Substitutions in a minibinder against a ThiS family protein

The surface this binder covers, on a ThiS family protein from Pelotomaculum, is a patch of beta sheet with aromatic and aliphatic side chains, a neighboring loop and the glycine-rich C-terminal tail. The binder is a 91-residue helical miniprotein. All structures and effects described here come from computation, with none measured in the lab.

Target sequence: MGSEPASPITVKFKSYVTPSEHVEGFESGKEFPLKLRAAITLEELVQQLFSKNRNHIGFKVVNGKVVKDKVLSDGDLIEIYRLMGGG

Starting binder: SAAAYLAKYRDYLKEKHPEFLELIEKYAVKSSGRIDNPNVEAFINHLRKNRPSPEEALDNIALALSLTADYMSEEEQARKFVYIMREVLGQ

Co-folded model of the target and the binder:
Amino acid sequence: MGSEPASPITVKFKSYVTPSEHVEGFESGKEFPLKLRAAITLEELVQQLFSKNRNHIGFKVVNGKVVKDKVLSDGDLIEIYRLMGGG
Amino acid sequence: SAAAYLAKYRDYLKEKHPEFLELIEKYAVKSSGRIDNPNVEAFINHLRKNRPSPEEALDNIALALSLTADYMSEEEQARKFVYIMREVLGQ
Repeated sequence: MGSEPASPITVKFKSYVTPSEHVEGFESGKEFPLKLRAAITLEELVQQLFSKNRNHIGFKVVNGKVVKDKVLSDGDLIEIYRLMGGG
Repeated sequence: SAAAYLAKYRDYLKEKHPEFLELIEKYAVKSSGRIDNPNVEAFINHLRKNRPSPEEALDNIALALSLTADYMSEEEQARKFVYIMREVLGQ
């Protein structure tokens, strides 16, 4: 395939919450490239990776902005932060 | 100072984030005493790195705290708002 299909994207992913699912290349707090089969929403990605521990996520950042959700685009920088509440 | 930033941006907060302005006033938060929380520090470092405008910083602080509000008392929310604001706007 010479042309980029509209479906696959690669995002830059960094998370301080450990995904409940196995994620190749993941290290806490370290940015790595994450390949996605399609441009999905941030919430869909969270449901896929944090299926058993979504409640450990405090807030999410895309391209430097805290967001509730976003349709992810190729090259987006995603950062997942822990809850800021007490211990 | 935290009080100076609160006075300067009070009208912006009243229009855009009245829920936090109300909490700050309800609990009479006047200073940004240190908050020793590594997740708060990670957020401060994130905001400093992104170099937001003051209004953008306030928007991000309000949203991040509202998304985690279930795990904090109202007073904690107010204190953390003022602390993060002071640390980000005061750099």

Trial 1 is Glu76Trp, in the binder's fifth helix. The starting design cannot be placed reliably on the target, so the glutamate has no assignable contacts. Predicted affinity increases, and the substitution is kept. The tryptophan lies against target Gly87, probably because a flat ring can rest on the exposed backbone of a glycine.

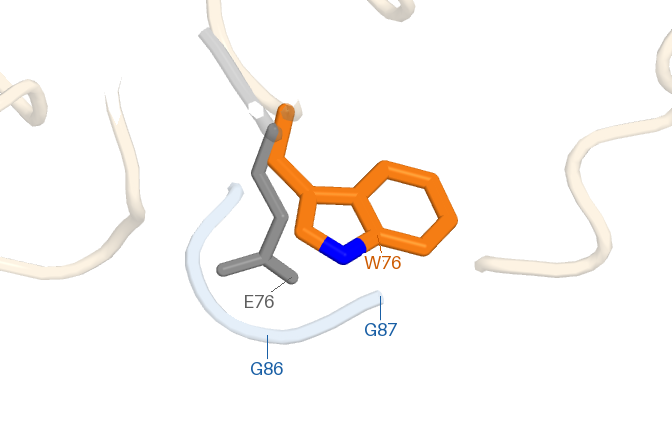
Glu76Trp beside target Gly86 and Gly87, with the old side chain in gray, the new one in orange and target residues in blue. Here and below, any dashes link polar atoms that lie close in one sampled model; the discussion ignores those that don't recur across predictions.

Trial 2 is Asn39Tyr, in helix 3. The asparagine hydrogen bonds to the backbone of target Leu83 and touches both Leu83 and Met84. The change is predicted to weaken binding and is dropped. No dependable binding mode emerges, perhaps because tyrosine is too long to reproduce that hydrogen bond.

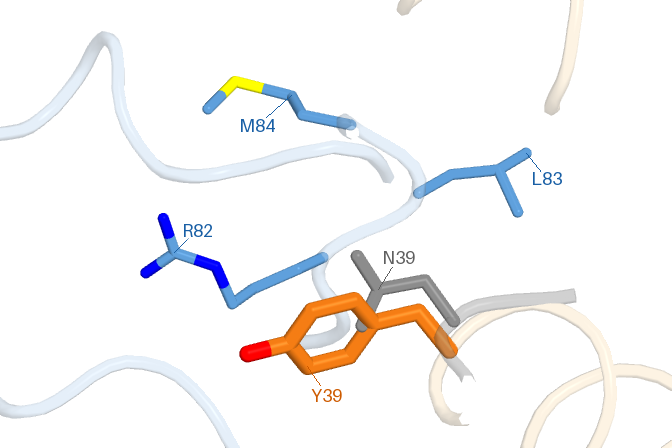
Asn39Tyr with target Arg82, Leu83 and Met84.

Trial 3, Phe43Leu, changes a helix 3 residue that sits against target Phe59, Val66 and Met84. It is predicted to be harmless but brings no gain, so phenylalanine stays. Leucine keeps Phe59 and Met84 and loses Val66, while binder Asn39 and Leu67 pick up target Arg82 and Phe59, respectively. An aromatic ring seems unnecessary here.

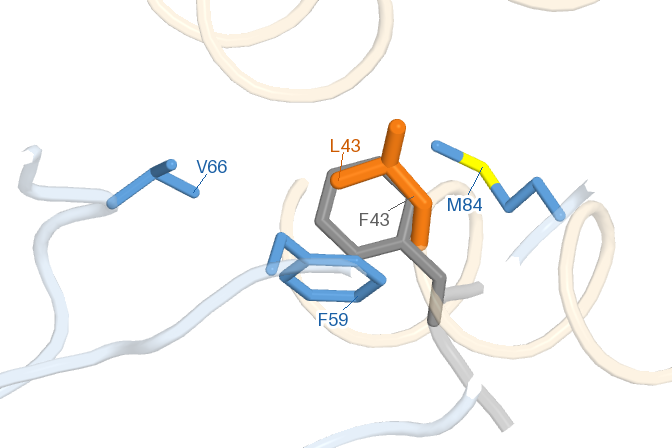
Phe43Leu with target Phe59, Val66 and Met84.

Trial 4 is Lys80Arg, in helix 5, where lysine hydrogen bonds to the backbone of target Met84 and Gly86. Predicted affinity decreases, and lysine is retained. The variant's placement is uncertain. Since the charge is unchanged, the size or geometry of the charged group may be what matters.

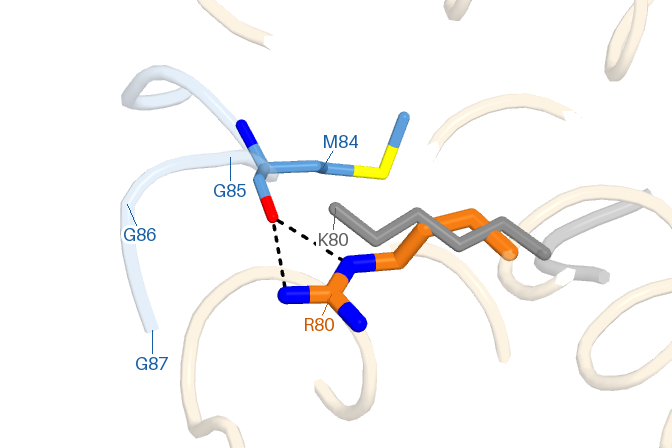
Lys80Arg with the target tail from Met84 to Gly87.

Trial 5, Phe43His, again replaces the ring facing target Phe59, Val66 and Met84. This is predicted to impair binding severely and is discarded. The model finds no convincing complex, plausibly because a polar imidazole is costly to bury among these nonpolar side chains.

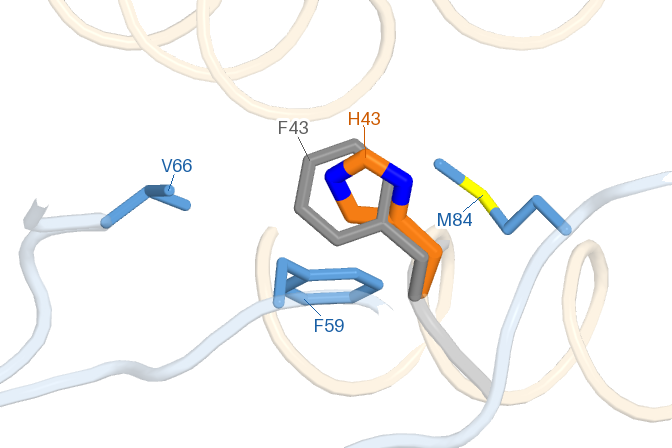
Phe43His overlaid on the earlier design's pose, with target Phe59, Val66 and Met84.

Trial 6 is Ala64Ile, at a helix 4 position touching target Phe59. The substitution is predicted to be harmful, so alanine remains. The binder no longer docks reliably, and a likely explanation is too little room for a branched side chain against that ring.

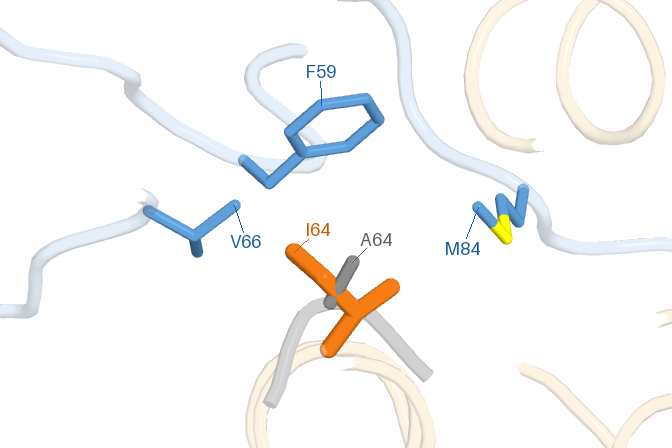
Ala64Ile with target Phe59, Val66 and Met84.

Trial 7 is Asn60Gln, also in helix 4. The asparagine touches target Val66 and hydrogen bonds to its backbone. Predicted affinity increases greatly, making this the best design so far. Glutamine makes the same contacts, and binder His46 loses its contact with target Tyr81. The contacts do not explain so large a gain, though the extra methylene might allow a more relaxed hydrogen bond.

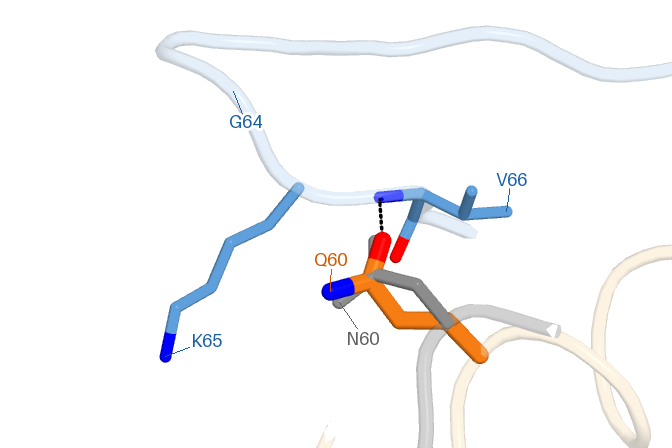
Asn60Gln with target Gly64, Lys65 and Val66.

Trial 8, Ala42Gln, alters a helix 3 residue resting on target Tyr81. It is predicted to strengthen binding and is carried forward. Glutamine keeps Tyr81 and also reaches target Tyr16, so the benefit probably comes from covering more aromatic surface.

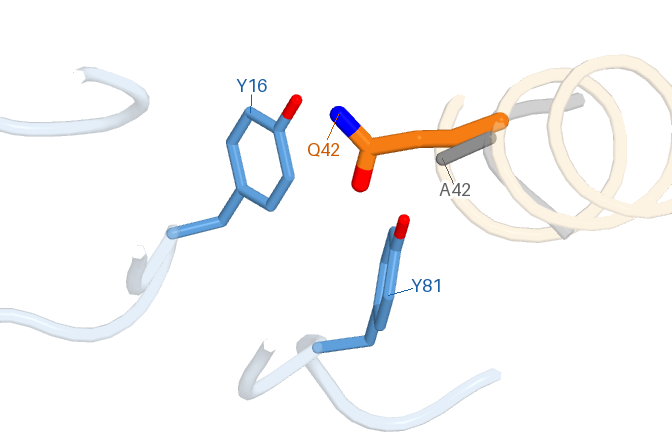
Ala42Gln with target Tyr16 and Tyr81.

Trial 9 is His46Ala, a turn further along helix 3, where histidine contacts target Val61 and Gly64. Predicted affinity decreases, and the change is not kept. Alanine touches only target Tyr81, and binder Leu67 comes away from target Phe59. A methyl group may be too small to cover this part of the sheet.

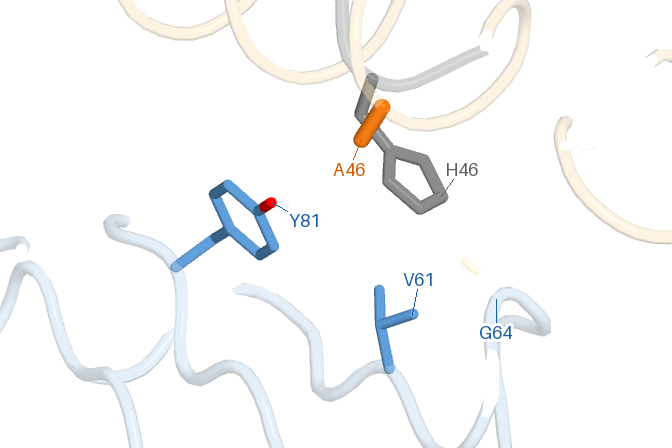
His46Ala with target Val61, Gly64 and Tyr81.

Trial 10 is Thr68Gln, at the end of helix 4, where threonine leans on target Leu83. The change is predicted to be very harmful, and threonine stays. There is no trustworthy complex to show why, but the longer side chain may fit poorly among its present neighbors.

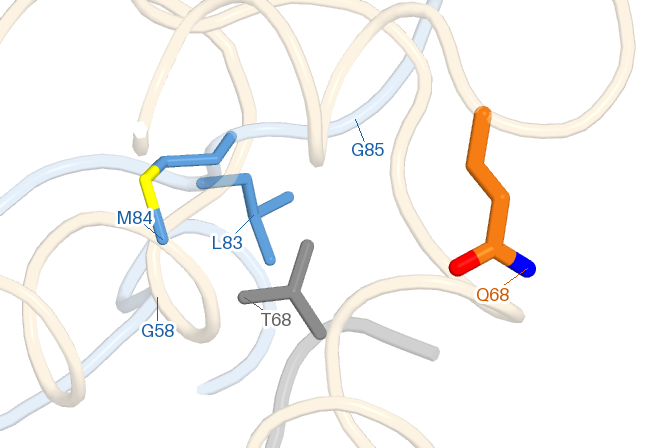
Thr68Gln overlaid on the earlier design's pose, with target Gly58, Leu83, Met84 and Gly85.

Trial 11 repeats Phe43Leu, now with binder Gln42 and Gln60 present. Phenylalanine still contacts target Phe59, Val66 and Met84. Predicted affinity is essentially unchanged, and the best design so far stands. Leucine again gives up only Val66, which suggests that this particular contact contributes little.

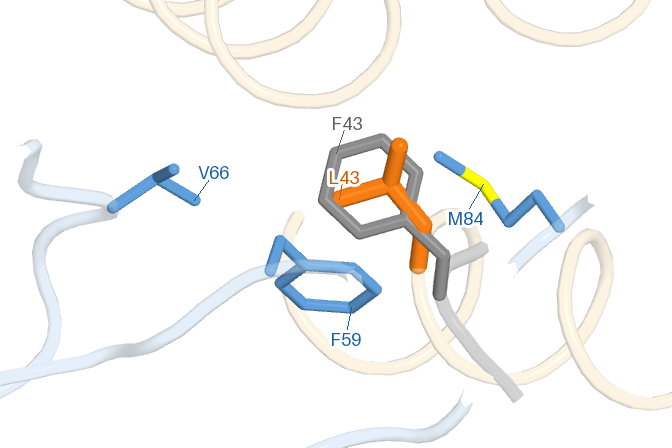
Phe43Leu among target Phe59, Val66 and Met84.

Trial 12 is Asn39Phe+Val40Phe+His46Tyr, all in helix 3. Asn39 bonds to the backbone of target Leu83, Asn39 and Val40 both touch target Met84, and His46 meets target Val61 and Gly64. The set is predicted to weaken binding greatly and is rejected. It yields no reliable docking. Three larger rings could crowd the interface, and phenylalanine cannot make the asparagine's hydrogen bond, but the individual effects cannot be separated.

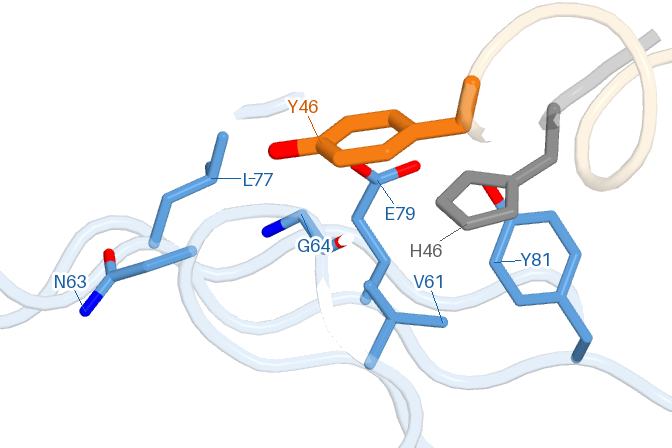
His46Tyr with target Val61, Asn63, Gly64, Leu77, Glu79 and Tyr81.

Trial 13, Leu63Trp, replaces a helix 4 leucine lying along target Val66, Val67 and Lys68. Predicted affinity decreases sharply, so leucine is retained. Tryptophan misses Val67, and contacts shift elsewhere. Binder Met72 and Lys80 gain target Gly85, but binder Asn39 stops packing against target Leu83, binder Phe43 leaves target Val66, and binder Tyr71 loses a backbone hydrogen bond to target Gly86. The bulky indole may be levering the binder out of position.

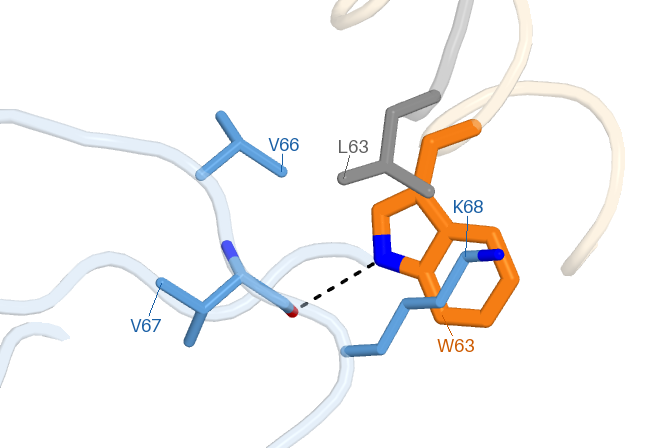
Leu63Trp with target Val66, Val67 and Lys68.

Trial 14 is Asn39Asp+Leu67Lys+Tyr71Val. Asn39 holds the backbone of target Leu83, and Leu67 in helix 4 touches target Phe59. Tyr71, in the following loop, contacts target Leu83 and shares a backbone hydrogen bond with target Gly86. The combination is predicted to impair binding and is set aside. Asp39 forms a salt bridge with target Arg82 but lets go of Leu83, Lys67 finds no stable partner, and Val71 keeps Leu83 without the Gly86 bond. Binder Thr68 also loses Leu83, while binder Lys80 gains a bond to target Gly85. The new polar contacts apparently fail to offset the combined losses.

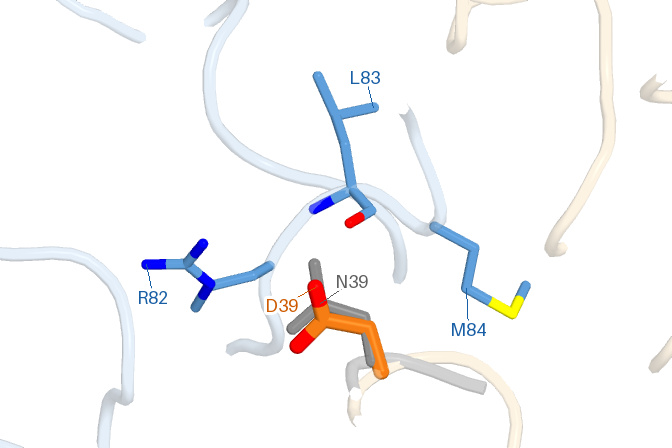
Asn39Asp with target Arg82, Leu83 and Met84.

Trial 15, Lys80Ile, removes the amine that bonds to the backbone of target Met84 and Gly86. It is predicted to be strongly harmful and is dropped. Isoleucine only grazes Met84. Binder Asn37 and Tyr71 also lose hydrogen bonds to target Gly87 and Gly86, although Tyr71 gains target Asn55. Together with the arginine result, this suggests that lysine's amine helps hold the tail in place.

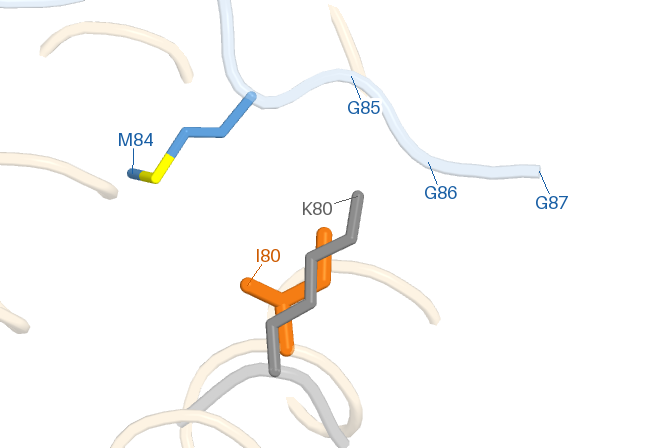
Lys80Ile with target Met84, Gly85, Gly86 and Gly87.

Trial 16 is Phe43Leu+Thr68Gln+Ala69Arg. Phe43 contacts target Phe59, Val66 and Met84, Thr68 touches target Leu83, and the loop residue Ala69 has no consistent target contact. Together they are predicted to improve binding, and all three enter the best design so far. Leu43 keeps Phe59 and Met84, while Gln68 spans target Gly58, Leu83 and Met84 and bonds to the Met84 backbone. Arg69 has no lasting partner on the target.

Around them, binder Asn37 moves a hydrogen bond from target Gly85 to Met84, and binder Lys80 adds contacts with both. Binder Gln42 loses target Tyr16, and binder Tyr71 loses its bond to target Gly86. On this same background, Phe43Leu alone is predicted to be neutral and Thr68Gln very harmful, so the effects seem to depend on one another. Leucine might make room for glutamine to settle, or arginine might influence the loop, but no variant distinguishes these possibilities.

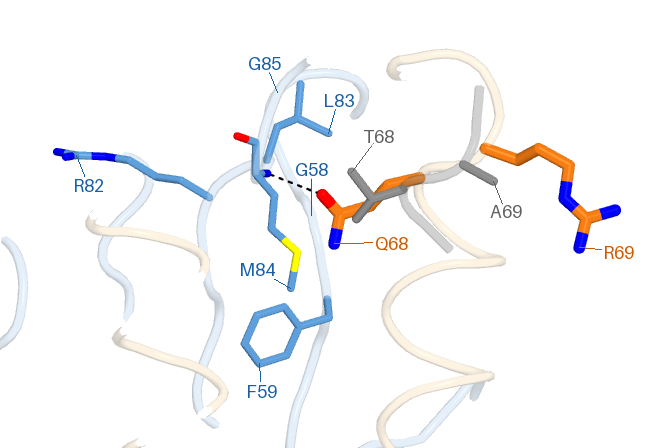
Thr68Gln and Ala69Arg with target Gly58, Phe59 and Arg82 through Gly85.

Trial 17 is His46Val. In the current complex, histidine touches target Val61 and Gly64 and hydrogen bonds to the Gly64 backbone. The substitution is predicted to be helpful and is kept. Valine contacts target Val61 and Tyr81, while binder Asn50 takes over the bond to Gly64. Unlike alanine, valine seems large enough to bridge the two sheet residues.

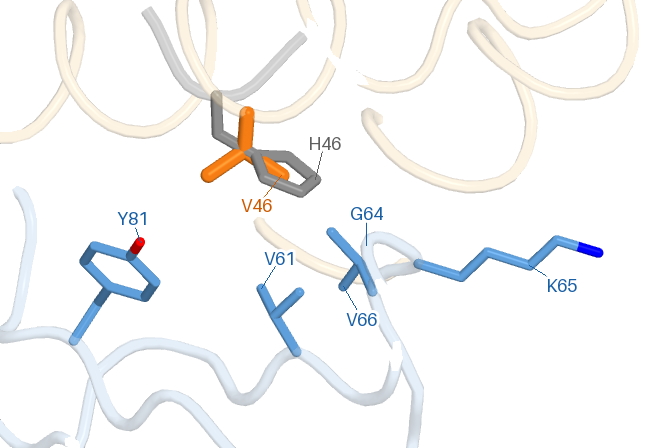
His46Val with target Val61, Gly64, Lys65, Val66 and Tyr81.

The best design overall is the one from trial 17, carrying Ala42Gln+Phe43Leu+His46Val+Asn60Gln+Thr68Gln+Ala69Arg+Glu76Trp. It is predicted to bind far better than the starting design, and its interface is modelled with confidence.

Final binder: SAAAYLAKYRDYLKEKHPEFLELIEKYAVKSSGRIDNPNVEQLINVLRKNRPSPEEALDQIALALSLQRDYMSEEWQARKFVYIMREVLGQ

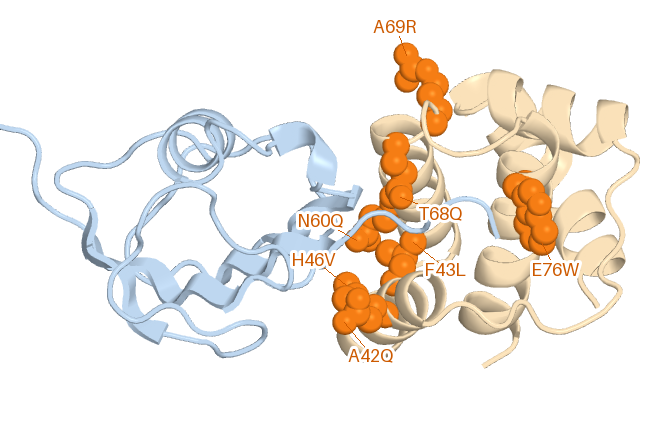
The whole final complex, with the target in pale blue, the binder in pale orange and the side chains that differ from the start as orange spheres.

The predictions favor a binder that covers the target's nonpolar patch with modestly sized side chains. Binder position 43 takes leucine or phenylalanine against target Phe59 and Met84, supported by binder Val40, Ala64 and Leu65. Valine suits position 46, over target Val61 and Tyr81, and leucine suits position 63, along the target loop. At the edges, binder Gln42 covers target Tyr81 and binder Trp76 lies on the terminal glycines.

They also favor polar side chains that reach exposed target backbone: Gln60 and Asn50 at the loop, and Asn37, Asn39 and Lys80 along the tail. Binder Gln68 joins that network, but is favored only in the company of Leu43 and Arg69. The changes to avoid, on these predictions, are extra bulk at binder positions 63 and 64, an aromatic ring at 39, histidine at 43, alanine at 46, and replacement of Lys80, even by arginine.